# Nanobody edits against an Asanoa ferruginea anti-anti-sigma factor

A phenylalanine on a helix of the target is the landmark of this site. The target is an anti-anti-sigma factor from Asanoa ferruginea, possibly one domain of the full protein, and the binder is a 115-residue nanobody. Every structure and outcome here is computed, and none is measured.

Target sequence: MAYAAGGNGRISISGDLGASSHLSIAVHRGPSTARVVAIGEVDTNSAEQLGAAVSGVLGGPPTALTIDVAGVTFLDTAGIFVLVRAHIFATDQGSTATVVNCQPPVRRVLEIAGIFLLLTDQ

Starting nanobody: QVQLQESGGGLVQPGGSLRLSCAASGSGFSISILGWYRQPPGKQREWVATILSNGSTGYADSVKGRFAISRDNAKNTVYLQMNDLKPEDTAVYYCNALVGKRNSWGQGTQVTVSS

Here is the predicted structure of the unmutated complex.
Amino acid sequence: MAYAAGGNGRISISGDLGASSHLSIAVHRGPSTARVVAIGEVDTNSAEQLGAAVSGVLGGPPTALTIDVAGVTFLDTAGIFVLVRAHIFATDQGSTATVVNCQPPVRRVLEIAGIFLLLTDQ
Amino acid sequence: QVQLQESGGGLVQPGGSLRLSCAASGSGFSISILGWYRQPPGKQREWVATILSNGSTGYADSVKGRFAISRDNAKNTVYLQMNDLKPEDTAVYYCNALVGKRNSWGQGTQVTVSS
Repeated sequence: MAYAAGGNGRISISGDLGASSHLSIAVHRGPSTARVVAIGEVDTNSAEQLGAAVSGVLGGPPTALTIDVAGVTFLDTAGIFVLVRAHIFATDQGSTATVVNCQPPVRRVLEIAGIFLLLTDQ
Repeated sequence: QVQLQESGGGLVQPGGSLRLSCAASGSGFSISILGWYRQPPGKQREWVATILSNGSTGYADSVKGRFAISRDNAKNTVYLQMNDLKPEDTAVYYCNALVGKRNSWGQGTQVTVSS
């Protein structure tokens, strides 16, 4: 068997196993509003990327932030806590952070955690 | 309206332990999210730990493995067990509660880790 790369365990020849970012983020800013658009999966490996984008928006003047998750296909506990912290930080700063466009998998995760209505302002 | 009162802070040597408590009181409330934040001297308030109503917990990287958040629903109390304390843990610790859409904070309790 010339192909024994599996003997290296989880380390791959290509490095794909070490590359964990599968989340794209776009930030659109107005004078008192902003939209953070997330596309992909929000998990342990990507959640802080979302957190950094949100913090960057909320660190300034009071802002009505929309977190658009129409393109988010997966959300784990790391993602939940990033969204929770975003909400708390925004409220403390006199801003808002509202999650919009939840697809069914994300909605279910937030409902099970008991925070869907809170985060989506419903 | 929810009122939050922290207790359990104090002076402790490096490597020591403290347990913070935060009692929630008021009428007609259901607390969805409880947490702890801290403000080190000269720094902004930073997240420490959060516990959701379903029991899920999250921690800042700097305290993982040393701090444990828990809640006692019968007493409407959240706890922060702090072990292996370091000088960098010196801060005013604040309890936070999210009740509906309202964000409530306690007055804070001082934790000082110093030899």

Numbering runs sequentially along each chain, not by an antibody scheme. The phenylalanine is target F81, and the binder meets it with CDR2 residues T50 and L52. Binder I33, in CDR1, rests on target V84 and I115, and framework W47 lies against target R85.

In CDR3, L98 contacts target H87, I88 and L118, K101 forms a salt bridge with target D121, and N103 sits on target T91. Framework W105 touches target I88 and hydrogen-bonds to target D92. Each trial edits the running best, initially this starting design, and is compared with it.

## Trial 1: T57->I

T57->I, in CDR2, is predicted to improve binding. Threonine and isoleucine both only graze target F81, so direct contact does not explain the gain. Nearby, binder N54 gains a hydrogen bond to the backbone of target I112, which suggests that the loop settles differently. I57 is carried forward.

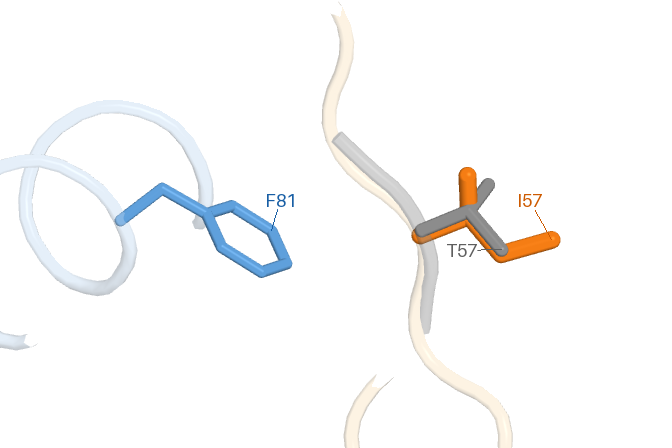
T57->I beside target F81, with the old side chain gray, the new one orange and target residues blue. The close-ups each come from a single predicted structure, whose polar contacts are dashed; the text goes by what most predictions agree on, which may be fewer bonds.

## Trial 2: N103->M

With N103->M in CDR3, computed binding goes down sharply. In the running best, the asparagine rests on target T91 and hydrogen-bonds to the backbone of target I88. Methionine spreads over I88, T91 and D92 but cannot supply that bond, and binder L98 loses target H87. A longer nonpolar chain may suit this partly polar patch poorly. The edit is dropped.

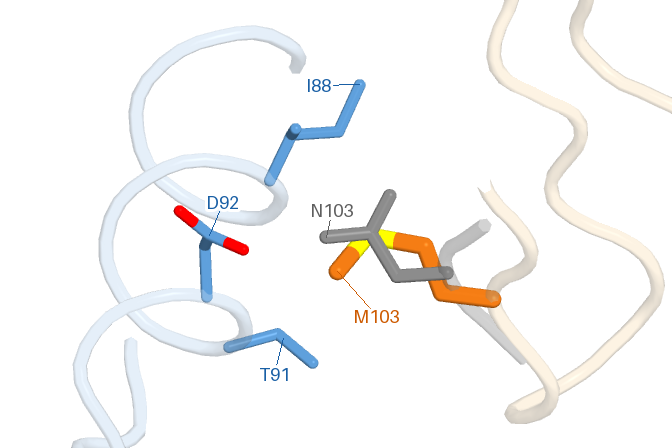
N103->M with target I88, T91 and D92.

## Trial 3: T50->K/N54->G/L98->I/N103->D

The predicted effect of T50->K/N54->G/L98->I/N103->D, spanning CDR2 and CDR3, is strongly negative. The variant cannot be placed reliably, so its contacts are unknown. Glycine removes the side chain at the position bonded to target I112, lysine brings charge toward target F81, and aspartate may repel target D92. No single edit can be blamed, and none is kept.

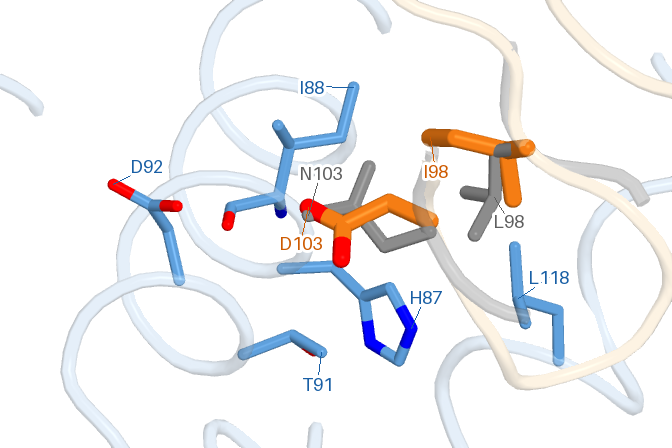
L98->I and N103->D laid onto the earlier design's pose, with target H87, I88, T91, D92 and L118.

## Trial 4: T50->V/N96->F/K101->T/N103->T

The T50->V/N96->F/K101->T/N103->T variant is predicted to bind much more weakly. Valine keeps the contact with target F81, and in CDR3 phenylalanine presses on target I88, which N96 only brushes. T101 gives up the lysine's faint contacts with target L118, D121 and Q122, while T103 stays on target T91 without the backbone bond to I88. These changes cannot be weighed separately, and the set is discarded.

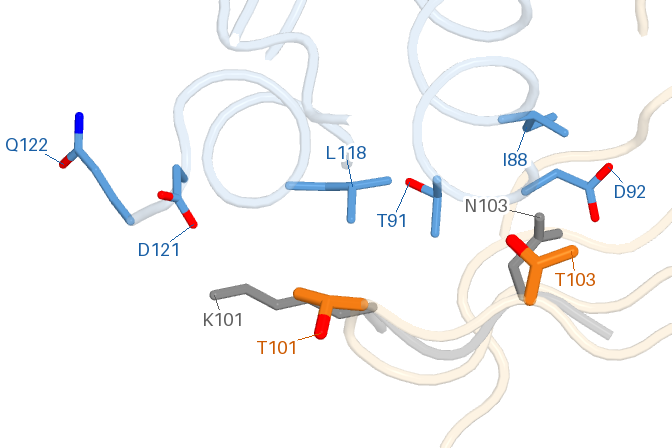
N103->T and K101->T with target I88, T91, D92, L118, D121 and Q122.

## Trial 5: N96->R

On its own, N96->R is predicted to impair binding severely. Arginine lies against target I88 and makes a salt bridge with target D92. However, binder W105 loses its hydrogen bond to D92, N103 its bond to I88, and L98 its contact with target H87. The long, charged side chain may compete with W105 for the aspartate and unsettle its neighbors. N96 stays.

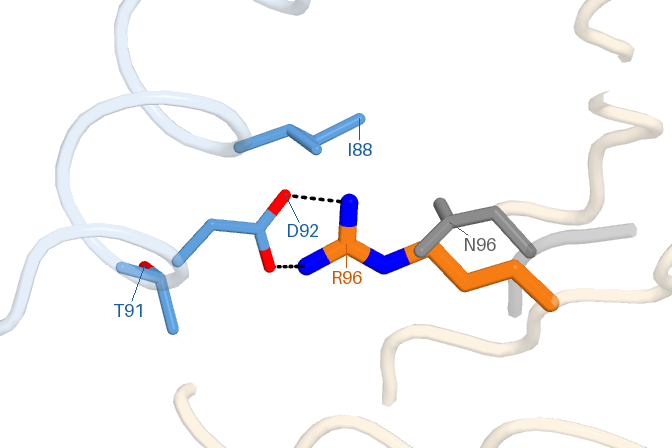
N96->R with target I88, T91 and D92.

## Trial 6: L98->I

L98->I leaves computed binding about level. Isoleucine holds on to target I88 and L118 and lets go of H87. This CDR3 position seems to accept either aliphatic shape, and the histidine contact appears dispensable. The running best keeps leucine.

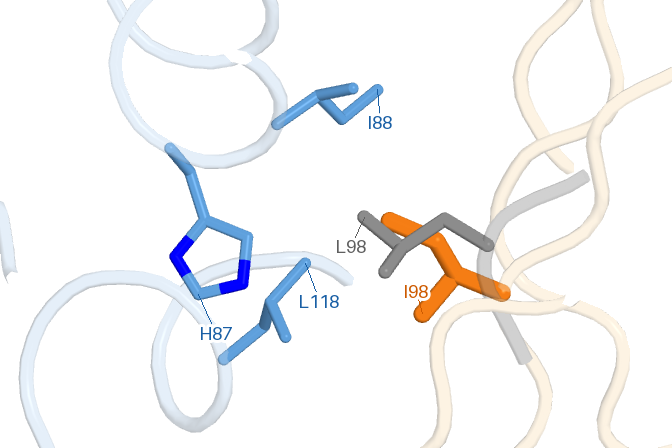
L98->I with target H87, I88 and L118.

## Trial 7: L98->D

Computed binding goes down steeply with L98->D. No dependable model of the complex emerges. The leucine lies among target H87, I88 and L118, where a carboxylate would probably give up its water with little in return. Together with the isoleucine result, this suggests a need for a hydrophobic side chain. The edit is not kept.

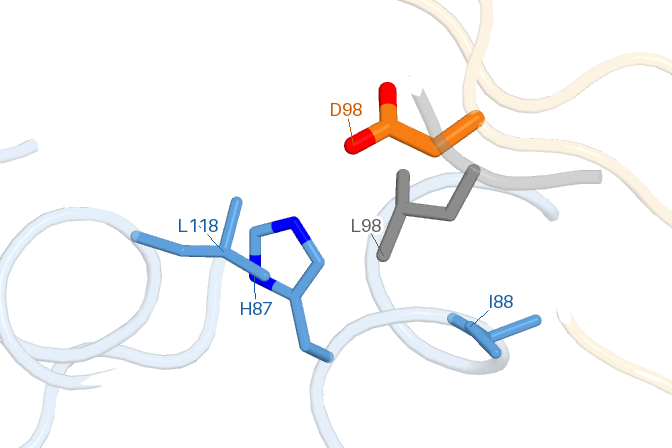
L98->D laid onto the earlier design's pose, with target H87, I88 and L118.

## Trial 8: G58->N

G58->N, in CDR2, has a large negative predicted effect. Glycine skims target F81, whereas asparagine sits against it. Binder S56 also reaches the ring and I33 touches target I115, so the added contacts do not account for the decline. A side chain here may crowd F81 or restrict the binder's backbone. Glycine remains.

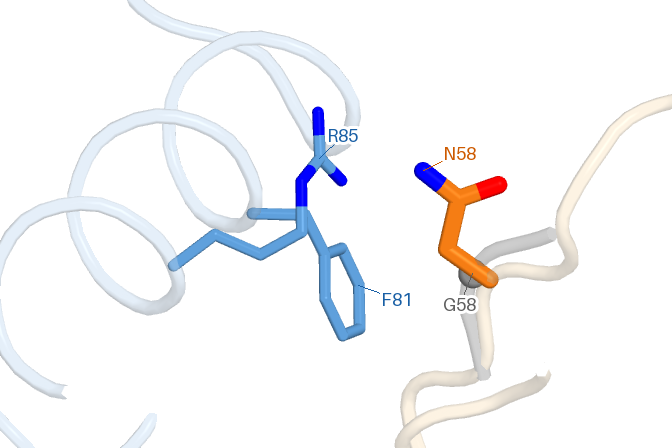
G58->N with target F81 and R85.

## Trial 9: L52->V/G58->W/N96->W/K101->V

L52->V/G58->W/N96->W/K101->V is predicted to impair binding greatly. Where this variant would sit is uncertain. It shortens the leucine on target F81, puts bulky tryptophans beside F81 and I88, and removes the positive charge near target D121. Crowding is plausible, but the individual effects are unresolved. All these edits are dropped.

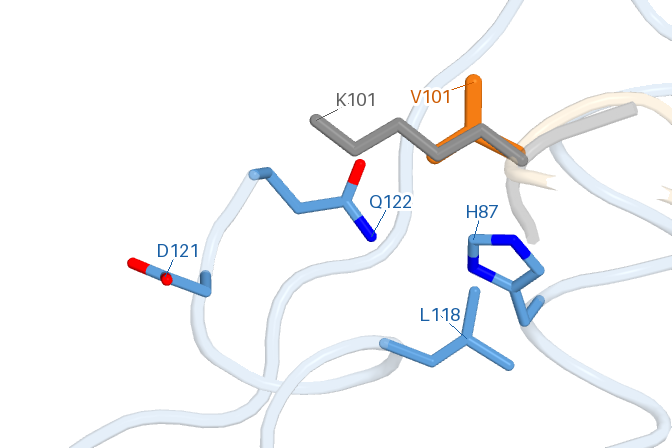
K101->V laid onto the earlier design's pose, with target H87, L118, D121 and Q122.

## Trial 10: T50->D/L52->G/N96->F/G100->K

With T50->D/L52->G/N96->F/G100->K, the nanobody is predicted to bind far more weakly. The prediction settles on no trustworthy arrangement. Target F81 would lose a leucine partner and face an acid, a likely cost, although the larger CDR3 residues near target I88 and L118 could also contribute. The running best is unchanged.

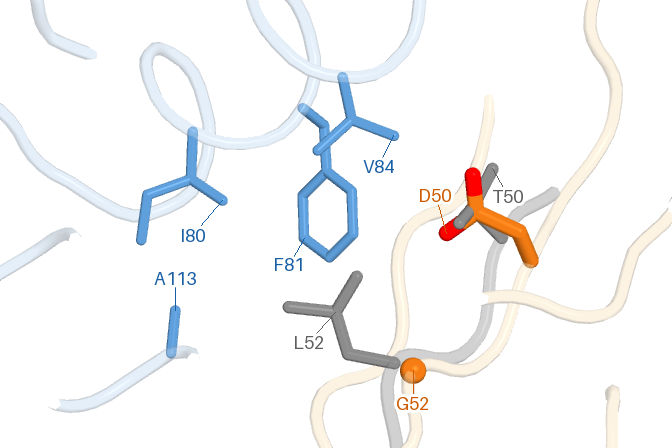
L52->G and T50->D laid onto the earlier design's pose, with target I80, F81, V84 and A113.

## Trial 11: I33->M

For I33->M, in CDR1, the predicted effect is negative. Methionine retains target V84 and extends to I88, which binder N103 now also lies against. The contacts offer no clear cause, though a flexible chain may fit V84 less snugly than branched isoleucine. I33 is retained.

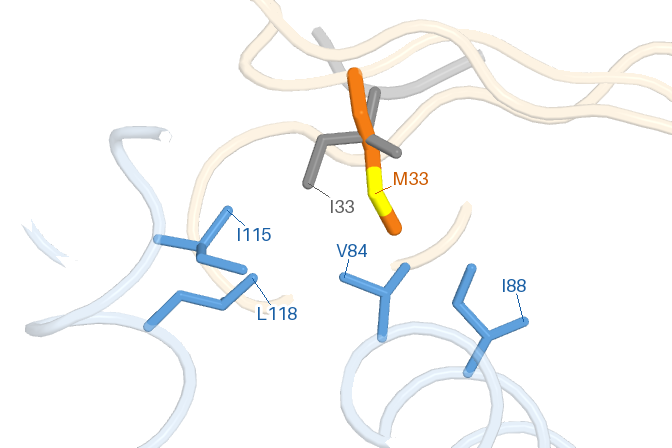
I33->M with target V84, I88, I115 and L118.

## Trial 12: L52->F

L52->F sends computed binding far down. Leucine rests on target F81, but the phenylalanine variant yields no convincing docked structure. Aromatic rings can pair well, yet this one may be too large or rigid for the space beside F81. Leucine stays.

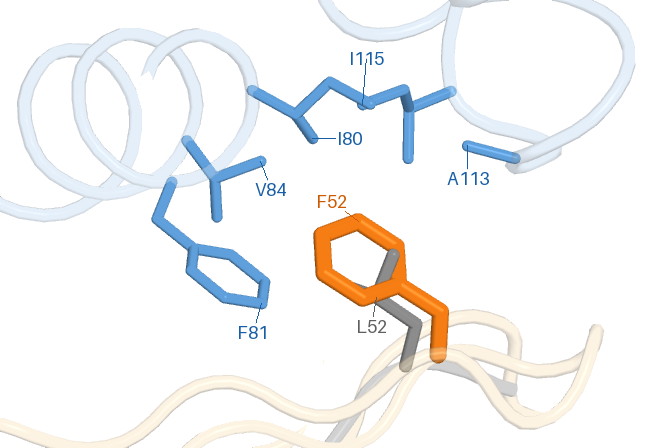
L52->F with target I80, F81, V84, A113 and I115.

## Trial 13: G58->E

The G58->E variant is predicted to bind much more weakly. As with asparagine, the new side chain and binder S56 both meet target F81, and this time binder N103 loses its bond to target I88. No salt bridge forms with target R85. Similar results for a neutral and a charged residue point to limited room or a backbone that needs glycine. The edit is discarded.

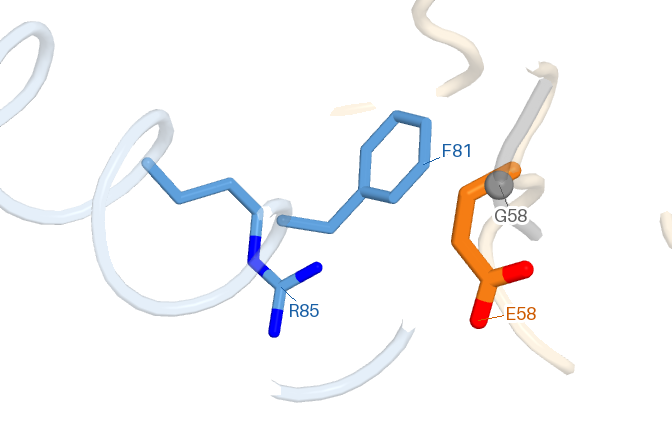
G58->E with target F81 and R85.

## Trial 14: L52->I

L52->I is predicted to impair binding heavily. Isoleucine leaves target F81 for A113, while binder I33 picks up target I115 and framework Y37 picks up target I88. The isomers are similarly hydrophobic, so shape is the likely issue, with leucine branching farther from the backbone. This fits the phenylalanine result too, and L52 remains.

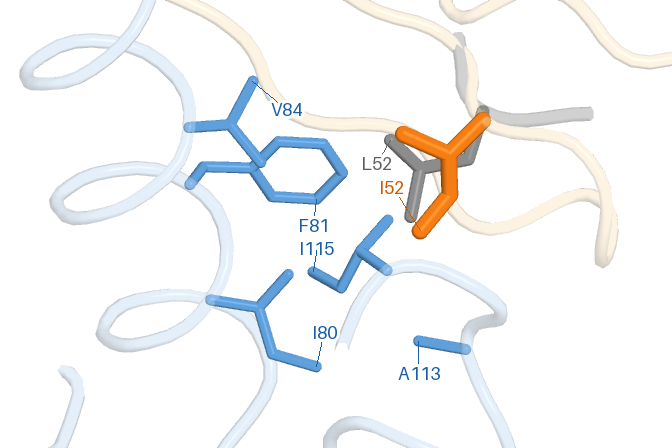
L52->I with target I80, F81, V84, A113 and I115.

## Trial 15: N96->Q

With N96->Q, computed binding goes up. An extra methylene turns a glancing touch on target I88 into close packing. Arginine also reaches I88, but glutamine is smaller and neutral, and it leaves binder W105 bonded to target D92, which may be the difference. The L98 contact with target H87 and the N103 bond to target I88 both disappear, so neither looks essential. Q96 joins I57 in the running best.

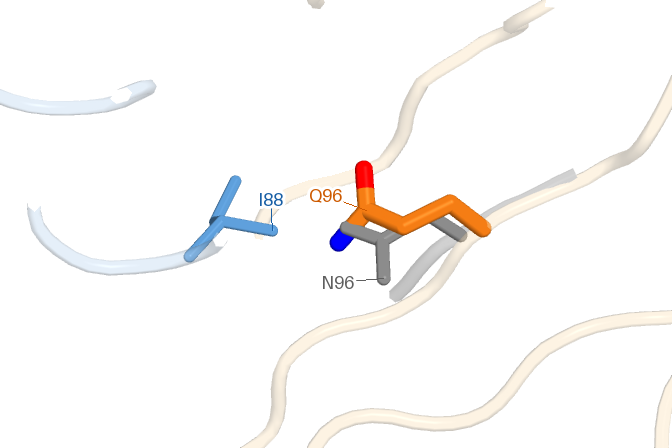
N96->Q with target I88.

## Trial 16: I57->M

I57->M makes little difference to predicted binding. Both residues only skirt target T77 and F81, consistent with a position at the rim of the interface. The running best keeps isoleucine.

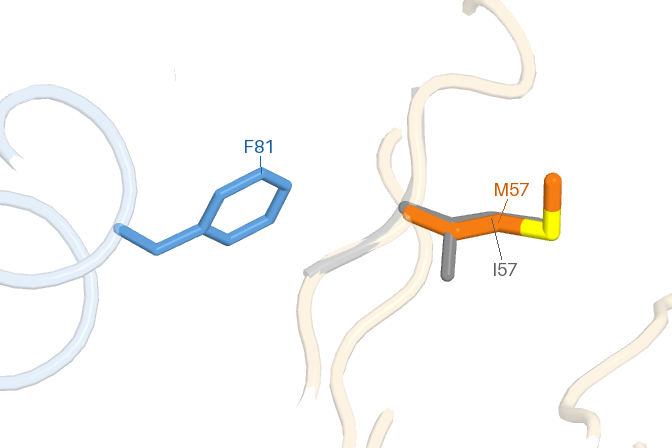
I57->M with target F81.

## Trial 17: T50->E

T50->E is predicted to impair binding. Glutamate still touches target F81, but an aromatic face is probably a poor setting for its charge. Farther off, binder K101 trades the salt bridge it makes with target D121 in the running best for packing and a backbone hydrogen bond, and L98 regains target H87. Either the local charge or this shift could matter. Threonine stays.

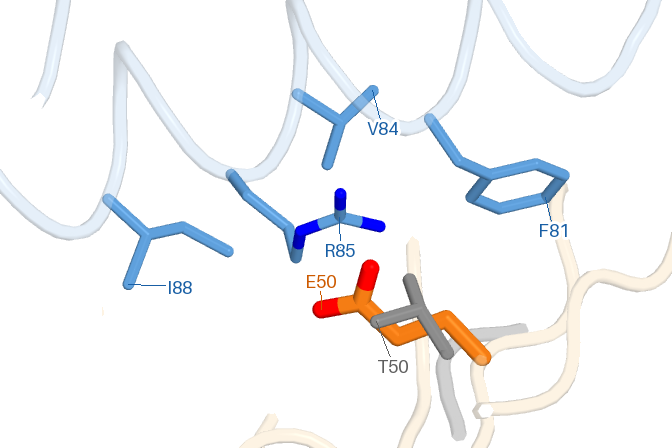
T50->E with target F81, V84, R85 and I88.

## Trial 18: S56->L/I57->T/G100->R/K101->R

The S56->L/I57->T/G100->R/K101->R variant is predicted to bind more tightly. In CDR2, leucine covers target I80 and F81, where serine only grazes F81. Position 57 returns to threonine and stays at the rim. In CDR3, R100 finds no lasting partner on the target.

R101 keeps the salt bridge to target D121, lies on L118 and hydrogen-bonds to the backbone of L117 and L118, as suits a guanidinium group with several donors. L56 and R101 are the likeliest contributors, but neither is tested alone. The whole set is carried forward.

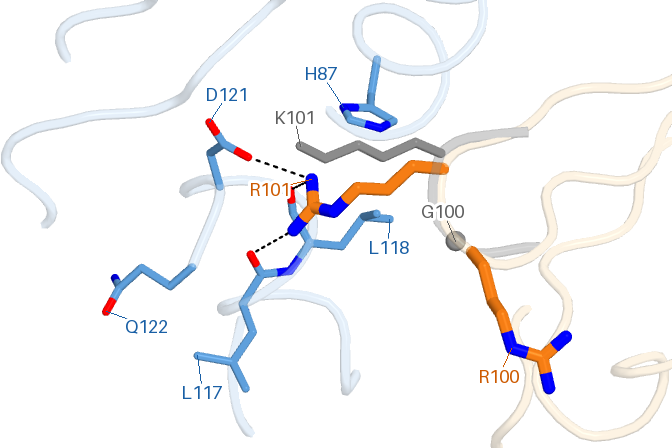
K101->R and G100->R with target H87, L117, L118, D121 and Q122.

## The resulting design

The trial 18 variant is the best overall. It is predicted to bind far more tightly than the start, with a confidently modelled interface. Its net edits are S56->L/N96->Q/G100->R/K101->R, since T57->I has been reversed.

Final nanobody: QVQLQESGGGLVQPGGSLRLSCAASGSGFSISILGWYRQPPGKQREWVATILSNGLTGYADSVKGRFAISRDNAKNTVYLQMNDLKPEDTAVYYCQALVRRRNSWGQGTQVTVSS

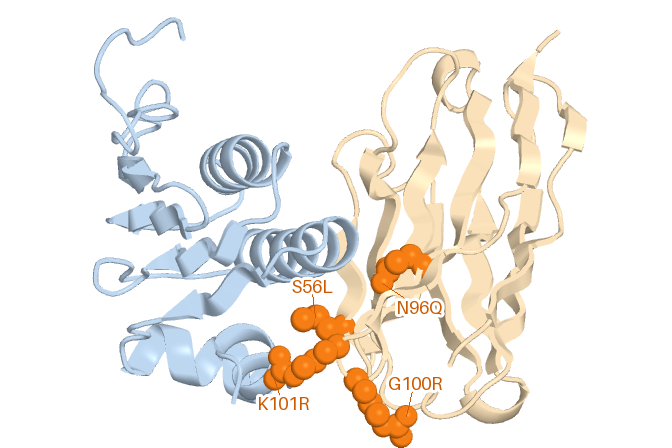
The whole final complex, with the target pale blue, the binder pale orange and side chains that differ from the start as orange spheres.

## What this target wants

The predictions favor close, mostly nonpolar cover for target I80, F81 and V84. Binder L52 is especially sensitive to shape and is supported by I33, W47, an uncharged T50 and probably L56. Position 58 does best as glycine, while 57 has more latitude. N54 adds a hydrogen bond to the backbone of target I112.

Along CDR3, they favor a neutral glutamine at 96 against target I88, leucine or isoleucine at 98 against target L118, and asparagine left at 103. W105 bonds to target D92, and arginine at 101 appears well suited to target D121 and the backbone of L117 and L118.

Predicted binding suffers with an acid at 50 or 98, arginine at 96, methionine at 33 or 103, phenylalanine or isoleucine at 52, and asparagine or glutamate at 58. Several of these edits add contacts, so the predictions favor a side chain that fits its space and spares its neighbors over one that simply touches more of the target.